The surface this minibinder covers on dynein light chain from Dothideomycetidae has two neighboring parts: the edge and face of a beta sheet, and a helix carrying several charged side chains. The 63-residue binder meets them mainly with its third strand and first helix. All structures and binding outcomes here come from prediction, and none has been measured.

Target sequence: MAELEKDIKEKLEPQVKSVDMSEDMQQEAIEVAQEAMDKYNIEKEIAHHIKRTFDERKGATWHCIVGRNFGSFVTHETKHFIYFYLGHCAILLFKTQ

Starting binder sequence: QSLADAEAFIDLLLEDHPEEKYDIRRTRFIEGGEFYVRVQVRSKGPVPHPTSFEIYFPVDLNQ

Backbone model:
Amino acid sequence: MAELEKDIKEKLEPQVKSVDMSEDMQQEAIEVAQEAMDKYNIEKEIAHHIKRTFDERKGATWHCIVGRNFGSFVTHETKHFIYFYLGHCAILLFKTQ
Amino acid sequence: QSLADAEAFIDLLLEDHPEEKYDIRRTRFIEGGEFYVRVQVRSKGPVPHPTSFEIYFPVDLNQ
């Protein structure tokens, strides 16, 4: 139990800051982001993995930004938007068109 | 560090969406005493589903 709790605590837990998407899609975004962060160390590569995965599974066109501190103003996106943290990484994922 | 984040985003955008599809503007500005880099993305020309958004990154003055 303690070892499992430590492993769970060491895994990056999402902090959803803003969301406009289905619950299933929200969970998928978080899982793909966790996978990307396990696989890549560079924020650009993490973002590319998430964007490419969502383009492939959900259709074009998705945009993903991964960074420590950034802001956004998205005026034309509805129902395909999530902004969340995994650890110290802020992750913005949204679809256009 | 924040400049690298802006450049990384622009690189990804241009990989999948060539410059011929988007007007991309990079500007620096000051808001509330803080320095920022703003990347604005807008669809070129008349299109059925225009795209318009911006991402901004704070700049560390202690470079």

Each mutant is compared with the parent, the best design so far, and a substitution is carried forward only when its mutant becomes the new parent.

## Serine at 55

What happens with I55->S, in the binder's third strand? Predicted affinity is lower. In the parent, the isoleucine rests against target I65 and S72, while the mutant cannot be placed on the target with confidence. A small, polar serine probably leaves the hydrophobic I65 poorly covered.

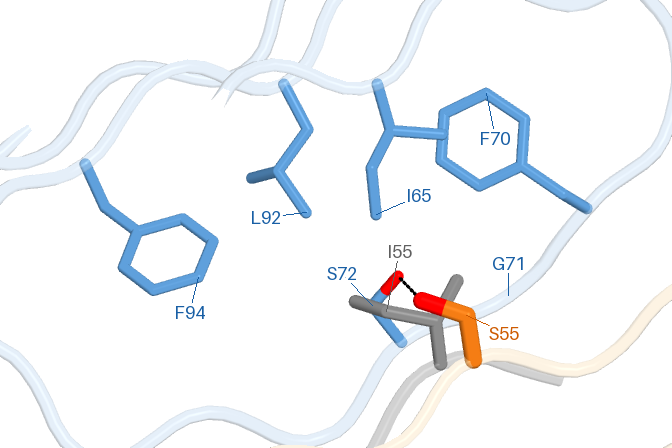
Binder I55->S near target I65, S72 and F94, with the old side chain gray, the new one orange and target residues blue. Each close-up shows one of several predicted models, with close polar atoms joined by dashes; the text counts only contacts that most of the models share.

## Leucine at 8

How does A8->L fare in the binder's first helix? It is inferior by the score. The alanine touches target K44, and the mutant has no reliable binding arrangement to inspect. One reading is that the helix lies too close to the target to accept a larger side chain here.

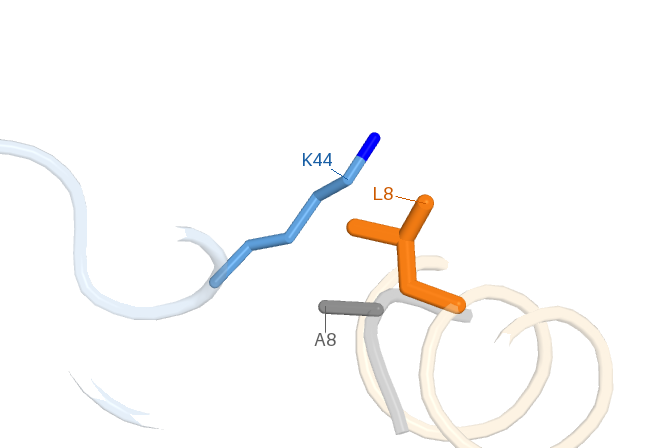
Binder A8->L beside target K44.

## Proline at 57

What would you expect from F57->P, near the end of the third strand? Predicted affinity is far lower. The parent's ring lies against target I65 and F70, and the mutant's placement is uncertain. Proline removes that aromatic surface, restricts the backbone and lacks an amide hydrogen, so both packing and strand geometry may suffer.

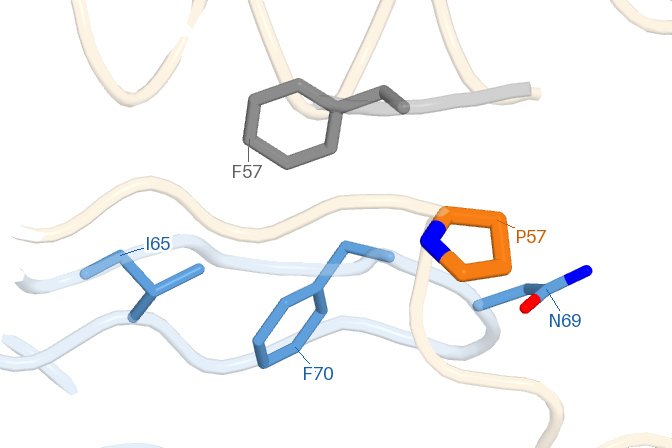
Binder F57->P, laid onto the parent's pose, with target I65, N69 and F70.

## Glutamine at 9

What does F9->Q do in the first helix? This mutant is far superior by the score and becomes the parent. Phenylalanine contacts target I65, whereas glutamine lies along target K44 and hydrogen bonds to the backbone of target V66. An amide on a flexible arm seems well suited to reaching that backbone.

Contacts change along the helix too. Binder Q1 gains hydrogen bonds to target E43 and the V66 backbone, and binder D5 to the backbone of target K44. Binder D11 loses its salt bridge to K44, while binder D16 and H17 lose their packing against target K51 and T61, respectively. The helix appears to trade contacts near its end for firmer anchoring near its start.

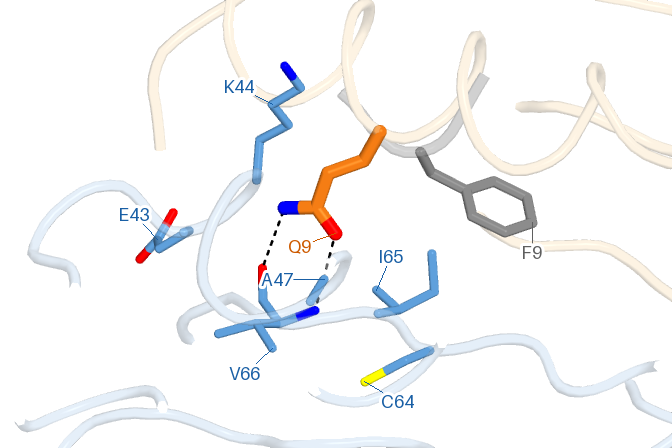
Binder F9->Q among target E43, K44, I65 and V66.

## Threonine at 56

Where does Y56->T, in the third strand, leave the design? Predicted affinity is higher, and the substitution joins the parent. Threonine keeps the backbone hydrogen bond to target G71 but gives up tyrosine's packing against target G71 and F73. Contact with target F70 passes from binder F57 to P58. These contacts do not readily explain the gain, although beta-branched threonine favors strands and may steady the pairing.

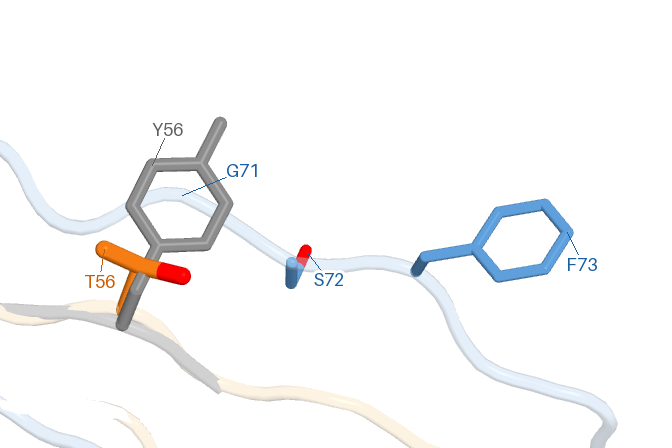
Binder Y56->T alongside target G71, S72 and F73.

## Valine at 12

Does L12->V, in the first helix, make a difference? Yes, it is computed to be unfavorable. Leucine reaches target K44 and H48, but valine only grazes H48. Its shorter side chain probably fails to span the gap between the helices, and valine is also a poorer helix former.

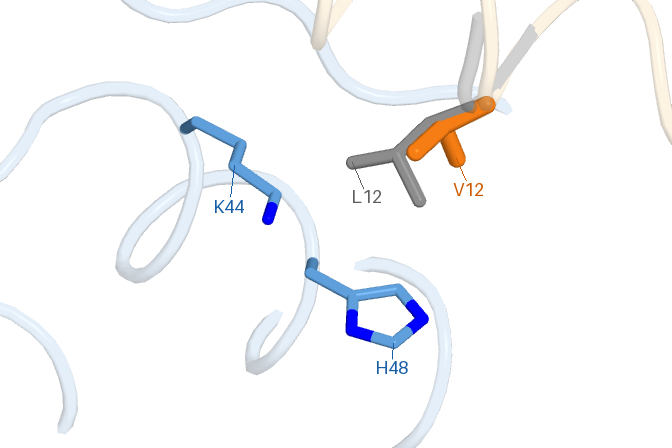
Binder L12->V facing target K44 and H48.

## Arginine at 53

How does the third strand respond to F53->R? The mutant is far inferior by the score. Arginine retains phenylalanine's contacts with target V74 and F94 and even adds T96, but placing a charge against a hydrophobic patch is likely to be costly. Farther away, binder Q1 loses its hydrogen bond to target V66, and binder D5 and L12 lose packing against target K44.

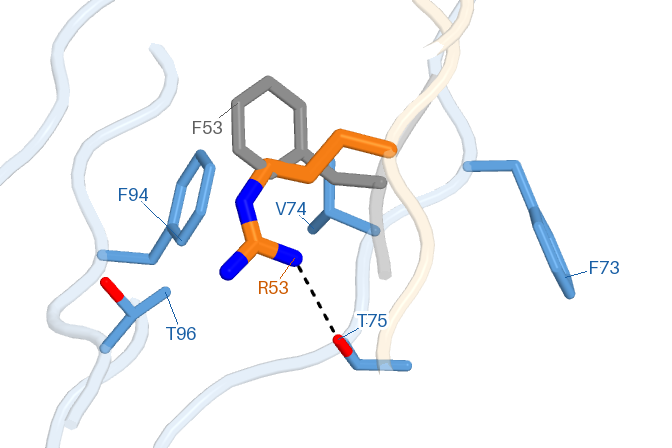
Binder F53->R near target V74, F94 and T96.

## Asparagine at 5

What follows from D5->N, early in the first helix? Predicted affinity is about the same, so the parent keeps D5. Asparagine replaces a like-charge approach to target E43 with a hydrogen bond. It still bonds to the backbone of target K44, but no longer nestles against that residue. The gain and the loss may cancel.

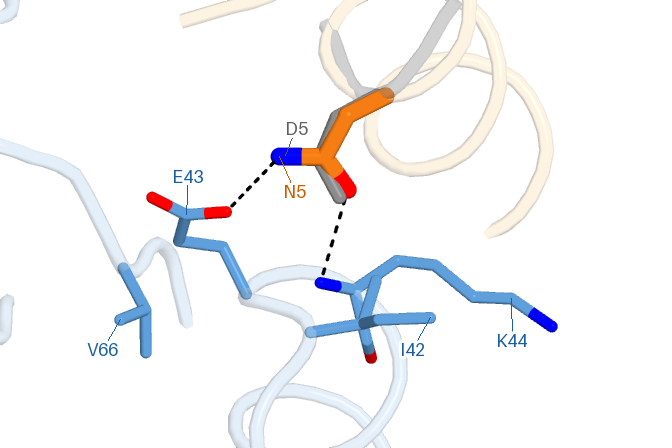
Binder D5->N next to target E43 and K44.

## Serine at 49

And H49->S, in the loop before the third strand? The mutant is about level by the score and is not kept. Serine touches target Q97 just as histidine does, although binder P58 loses contact with target F70. The ring seems dispensable at this edge of the interface.

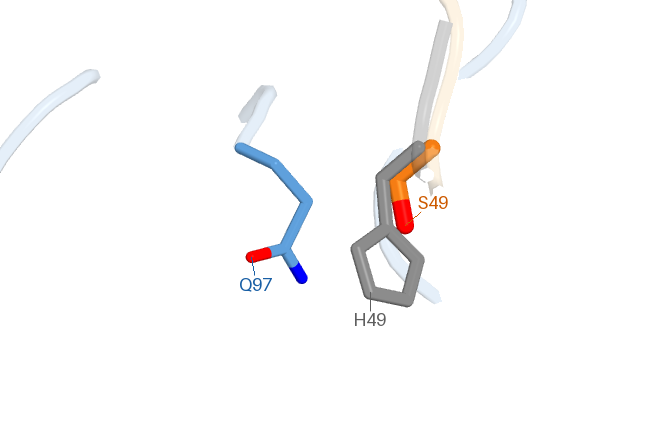
Binder H49->S beside target Q97.

## Leucine at 54

What is the effect of E54->L, midway along the third strand? It is computed to be roughly neutral, and E54 stays. Either residue makes a backbone hydrogen bond with target F73. Because that bond uses only main-chain atoms, exchanging a charged side chain for a hydrophobic one can leave it intact.

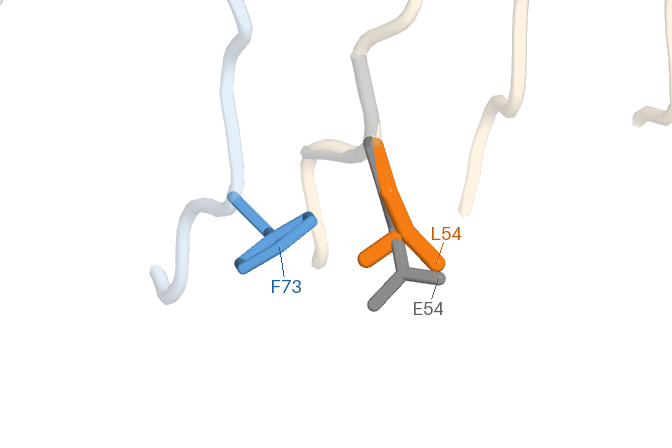
Binder E54->L opposite target F73.

## Threonine at 16

How does D16->T, at the end of the first helix, compare with the parent? Its predicted affinity is lower. Aspartate forms a salt bridge with target K51 and touches target T61 and H63. Threonine keeps only the T61 contact, and binder L12 also parts from target K44. Losing the negative charge opposite the lysine is the likeliest cause.

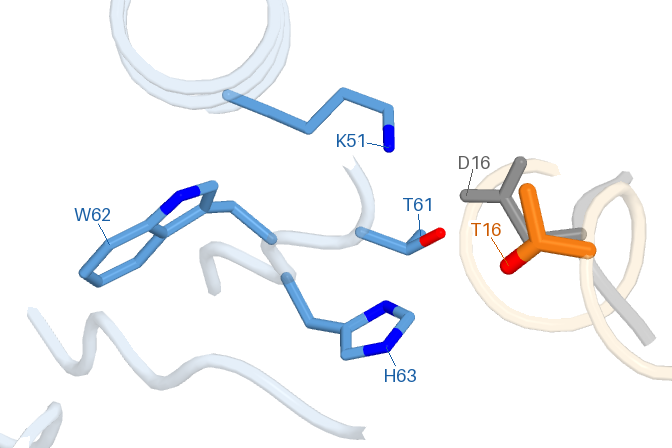
Binder D16->T with target K51, T61 and H63.

## Methionine at 54

Back on the third strand, what about E54->M? Predicted affinity is essentially unchanged, and the parent stands. Methionine preserves the backbone bond to target F73 and adds packing against it, to no evident benefit. With glutamate, leucine and methionine faring alike, this position appears to contribute mainly through its backbone.

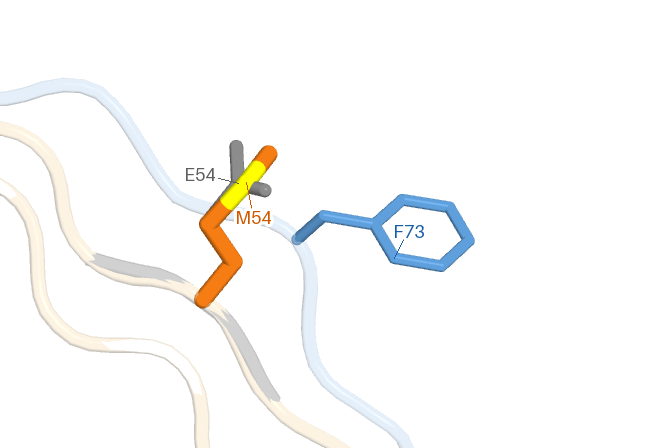
Binder E54->M next to target F73.

## Histidine at 9

What comes of Q9->H in the first helix? It is computed to be strongly unfavorable. Histidine touches target K44, A47, I65 and V66, but lacks glutamine's hydrogen bond to the V66 backbone. Binder Q1 also loses its bonds to target E43 and V66, and binder D16 comes near the like-charged target D55. Being polar is apparently not enough, as the rigid ring may be unable to put a donor where glutamine does.

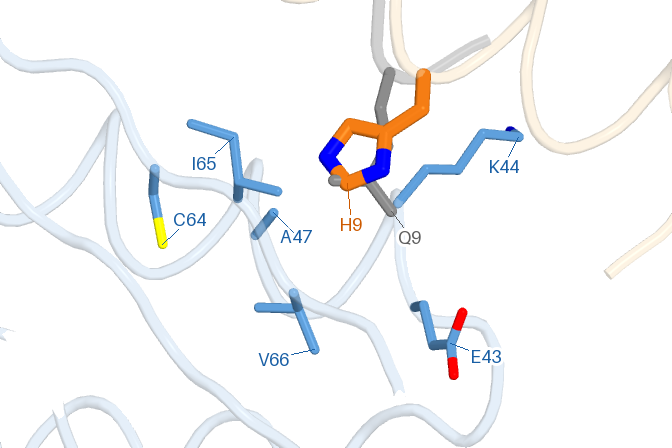
Binder Q9->H among target K44, A47, I65 and V66.

## Isoleucine at 9

How does Q9->I do at the same position? It is inferior by the score. Isoleucine sits against target E43, K44 and I65, but its side chain cannot hydrogen bond to V66. Binder D5 loses its bond to the K44 backbone as well. Phenylalanine, histidine and isoleucine all lack glutamine's bond to V66 and all trail it, which suggests that the bond matters more here than added packing.

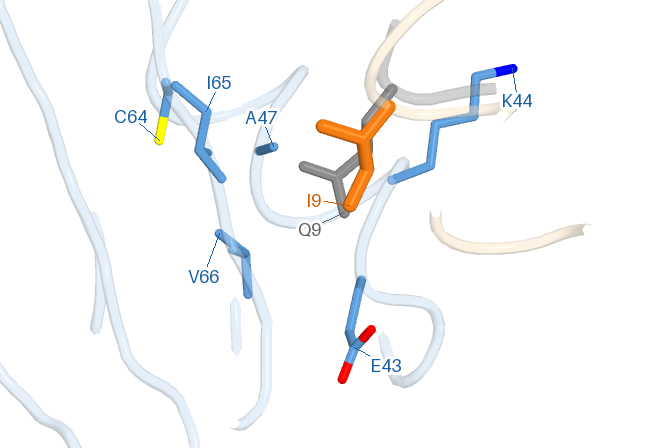
Binder Q9->I with target E43, K44, I65 and V66.

## Leucine at 8 in the current parent

What does A8->L do now that the parent carries F9->Q + Y56->T? Predicted affinity is far lower. Leucine touches target K44 as alanine does, but the hydrogen bonds from binder Q1 to target V66 and from binder D5 to K44 disappear. The third strand gains contacts with target H63 and F70, evidently without making up the loss. Leucine is unfavorable in both parents, consistent with its bulk displacing the helix.

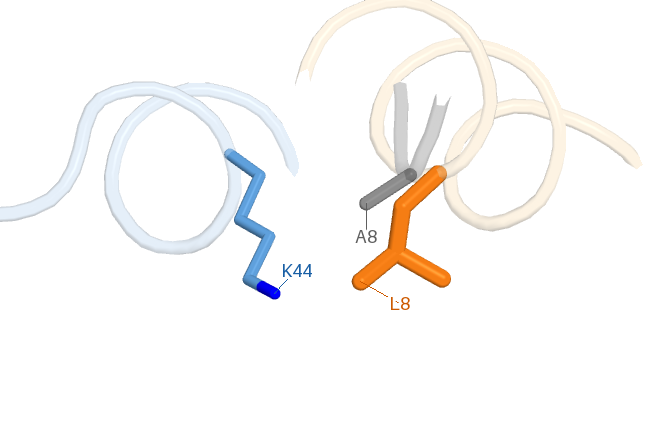
Binder A8->L against target K44.

## Asparagine at 52

Does S52->N, early in the third strand, shift the balance? The mutant is about even by the score, so S52 remains. The main chains stay paired at target T75, while a further hydrogen bond to T75 is lost and binder D16 draws near target D55. The main-chain pairing seems to be what counts here.

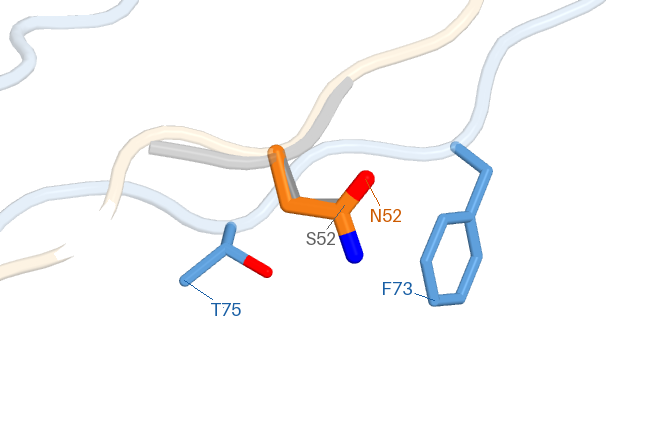
Binder S52->N alongside target F73 and T75.

## Isoleucine at 51

What would you predict for its neighbor, T51->I? This substitution is computed to be strongly unfavorable. Threonine only brushes target T96, and isoleucine makes fuller contact. Binder H49 loses target Q97, while binder H17 and F57 gain target H63 and F70, respectively. The contacts do not explain so large a drop, though a small polar residue may better suit this spot near the end of the target chain.

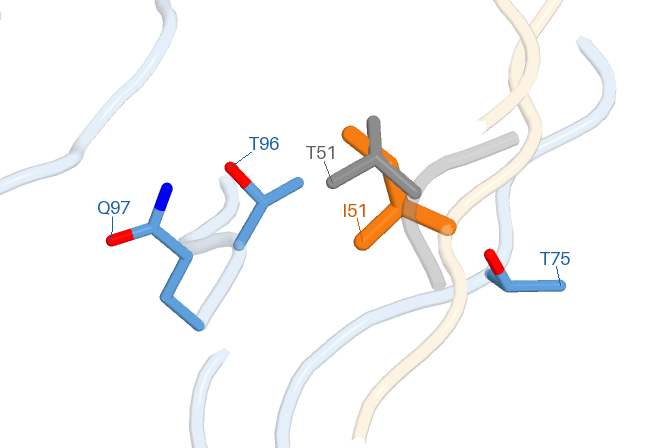
Binder T51->I near target T75, T96 and Q97.

## Tyrosine at 13

How does the first helix take L13->Y? The mutant is far inferior by the score. Leucine fits against H63 and I65 on the target's sheet, and with tyrosine no dependable model of the complex emerges. The longer, rigid ring and its hydroxyl probably do not fit the space between binder helix and target sheet.

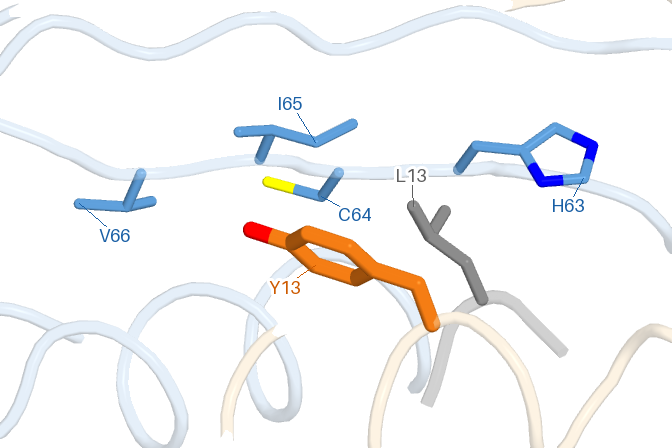
Binder L13->Y facing target H63 and I65.

## Isoleucine at 53

What does F53->I bring to the third strand? Predicted affinity is higher, and this mutant becomes the parent. Isoleucine covers target V74 and F94 as phenylalanine does. Binder F57 regains target F70, while binder L12 and L13 lose target K44 and I65, respectively. The contacts alone do not settle the reason. Unlike arginine, isoleucine keeps the patch nonpolar, and its compact, beta-branched shape may suit the strand better than a ring.

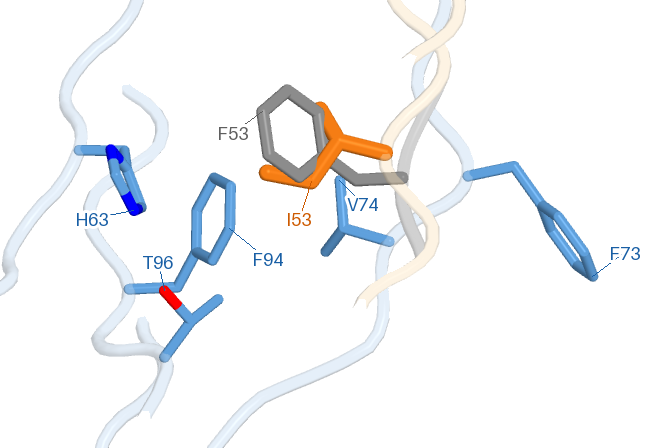
Binder F53->I with target H63, V74 and F94.

## What this target wants

The best design overall carries F9->Q + F53->I + Y56->T. It is far superior to the starting design by the score, and its interface is predicted with confidence.

Final binder sequence: QSLADAEAQIDLLLEDHPEEKYDIRRTRFIEGGEFYVRVQVRSKGPVPHPTSIEITFPVDLNQ

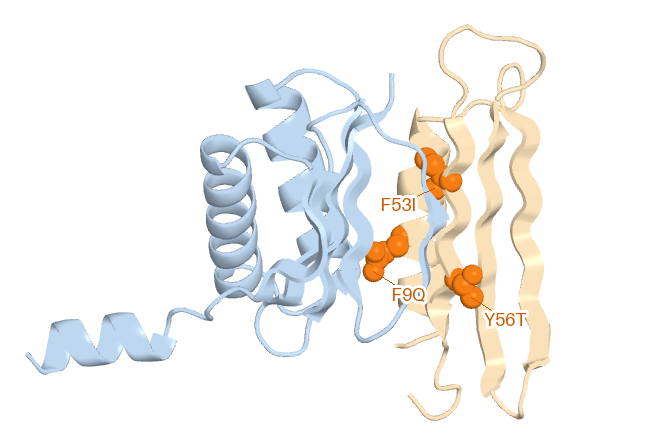
The whole final complex, with the target pale blue, the binder pale orange and the side chains that differ from the start as orange spheres.

The predictions favor a binder strand that extends the target's sheet, with the backbones of binder positions 52, 54 and 56 bonded to target T75, F73 and G71. Positions 52 and 54 tolerate the side chains tried, and threonine is preferred to tyrosine at 56. The alternating positions call for hydrophobic side chains: binder I53 against target V74 and F94, I55 against target I65 and S72, and F57 against target I65 and F70.

On the binder's helix, they favor glutamine at 9 to reach the backbone of target V66, supported by hydrogen bonds from binder positions 1 and 5. They also favor a small alanine at 8, leucines at 12 and 13 against target H48 and H63, and aspartate at 16 to pair with target K51.

In the binder's strand, the predictions argue against isoleucine at 51, arginine at 53, serine at 55 and proline at 57. In its helix, they argue against extra bulk at 8 or 13, a shorter side chain at 12, loss of the charge at 16, and trading the hydrogen bond at 9 for more packing.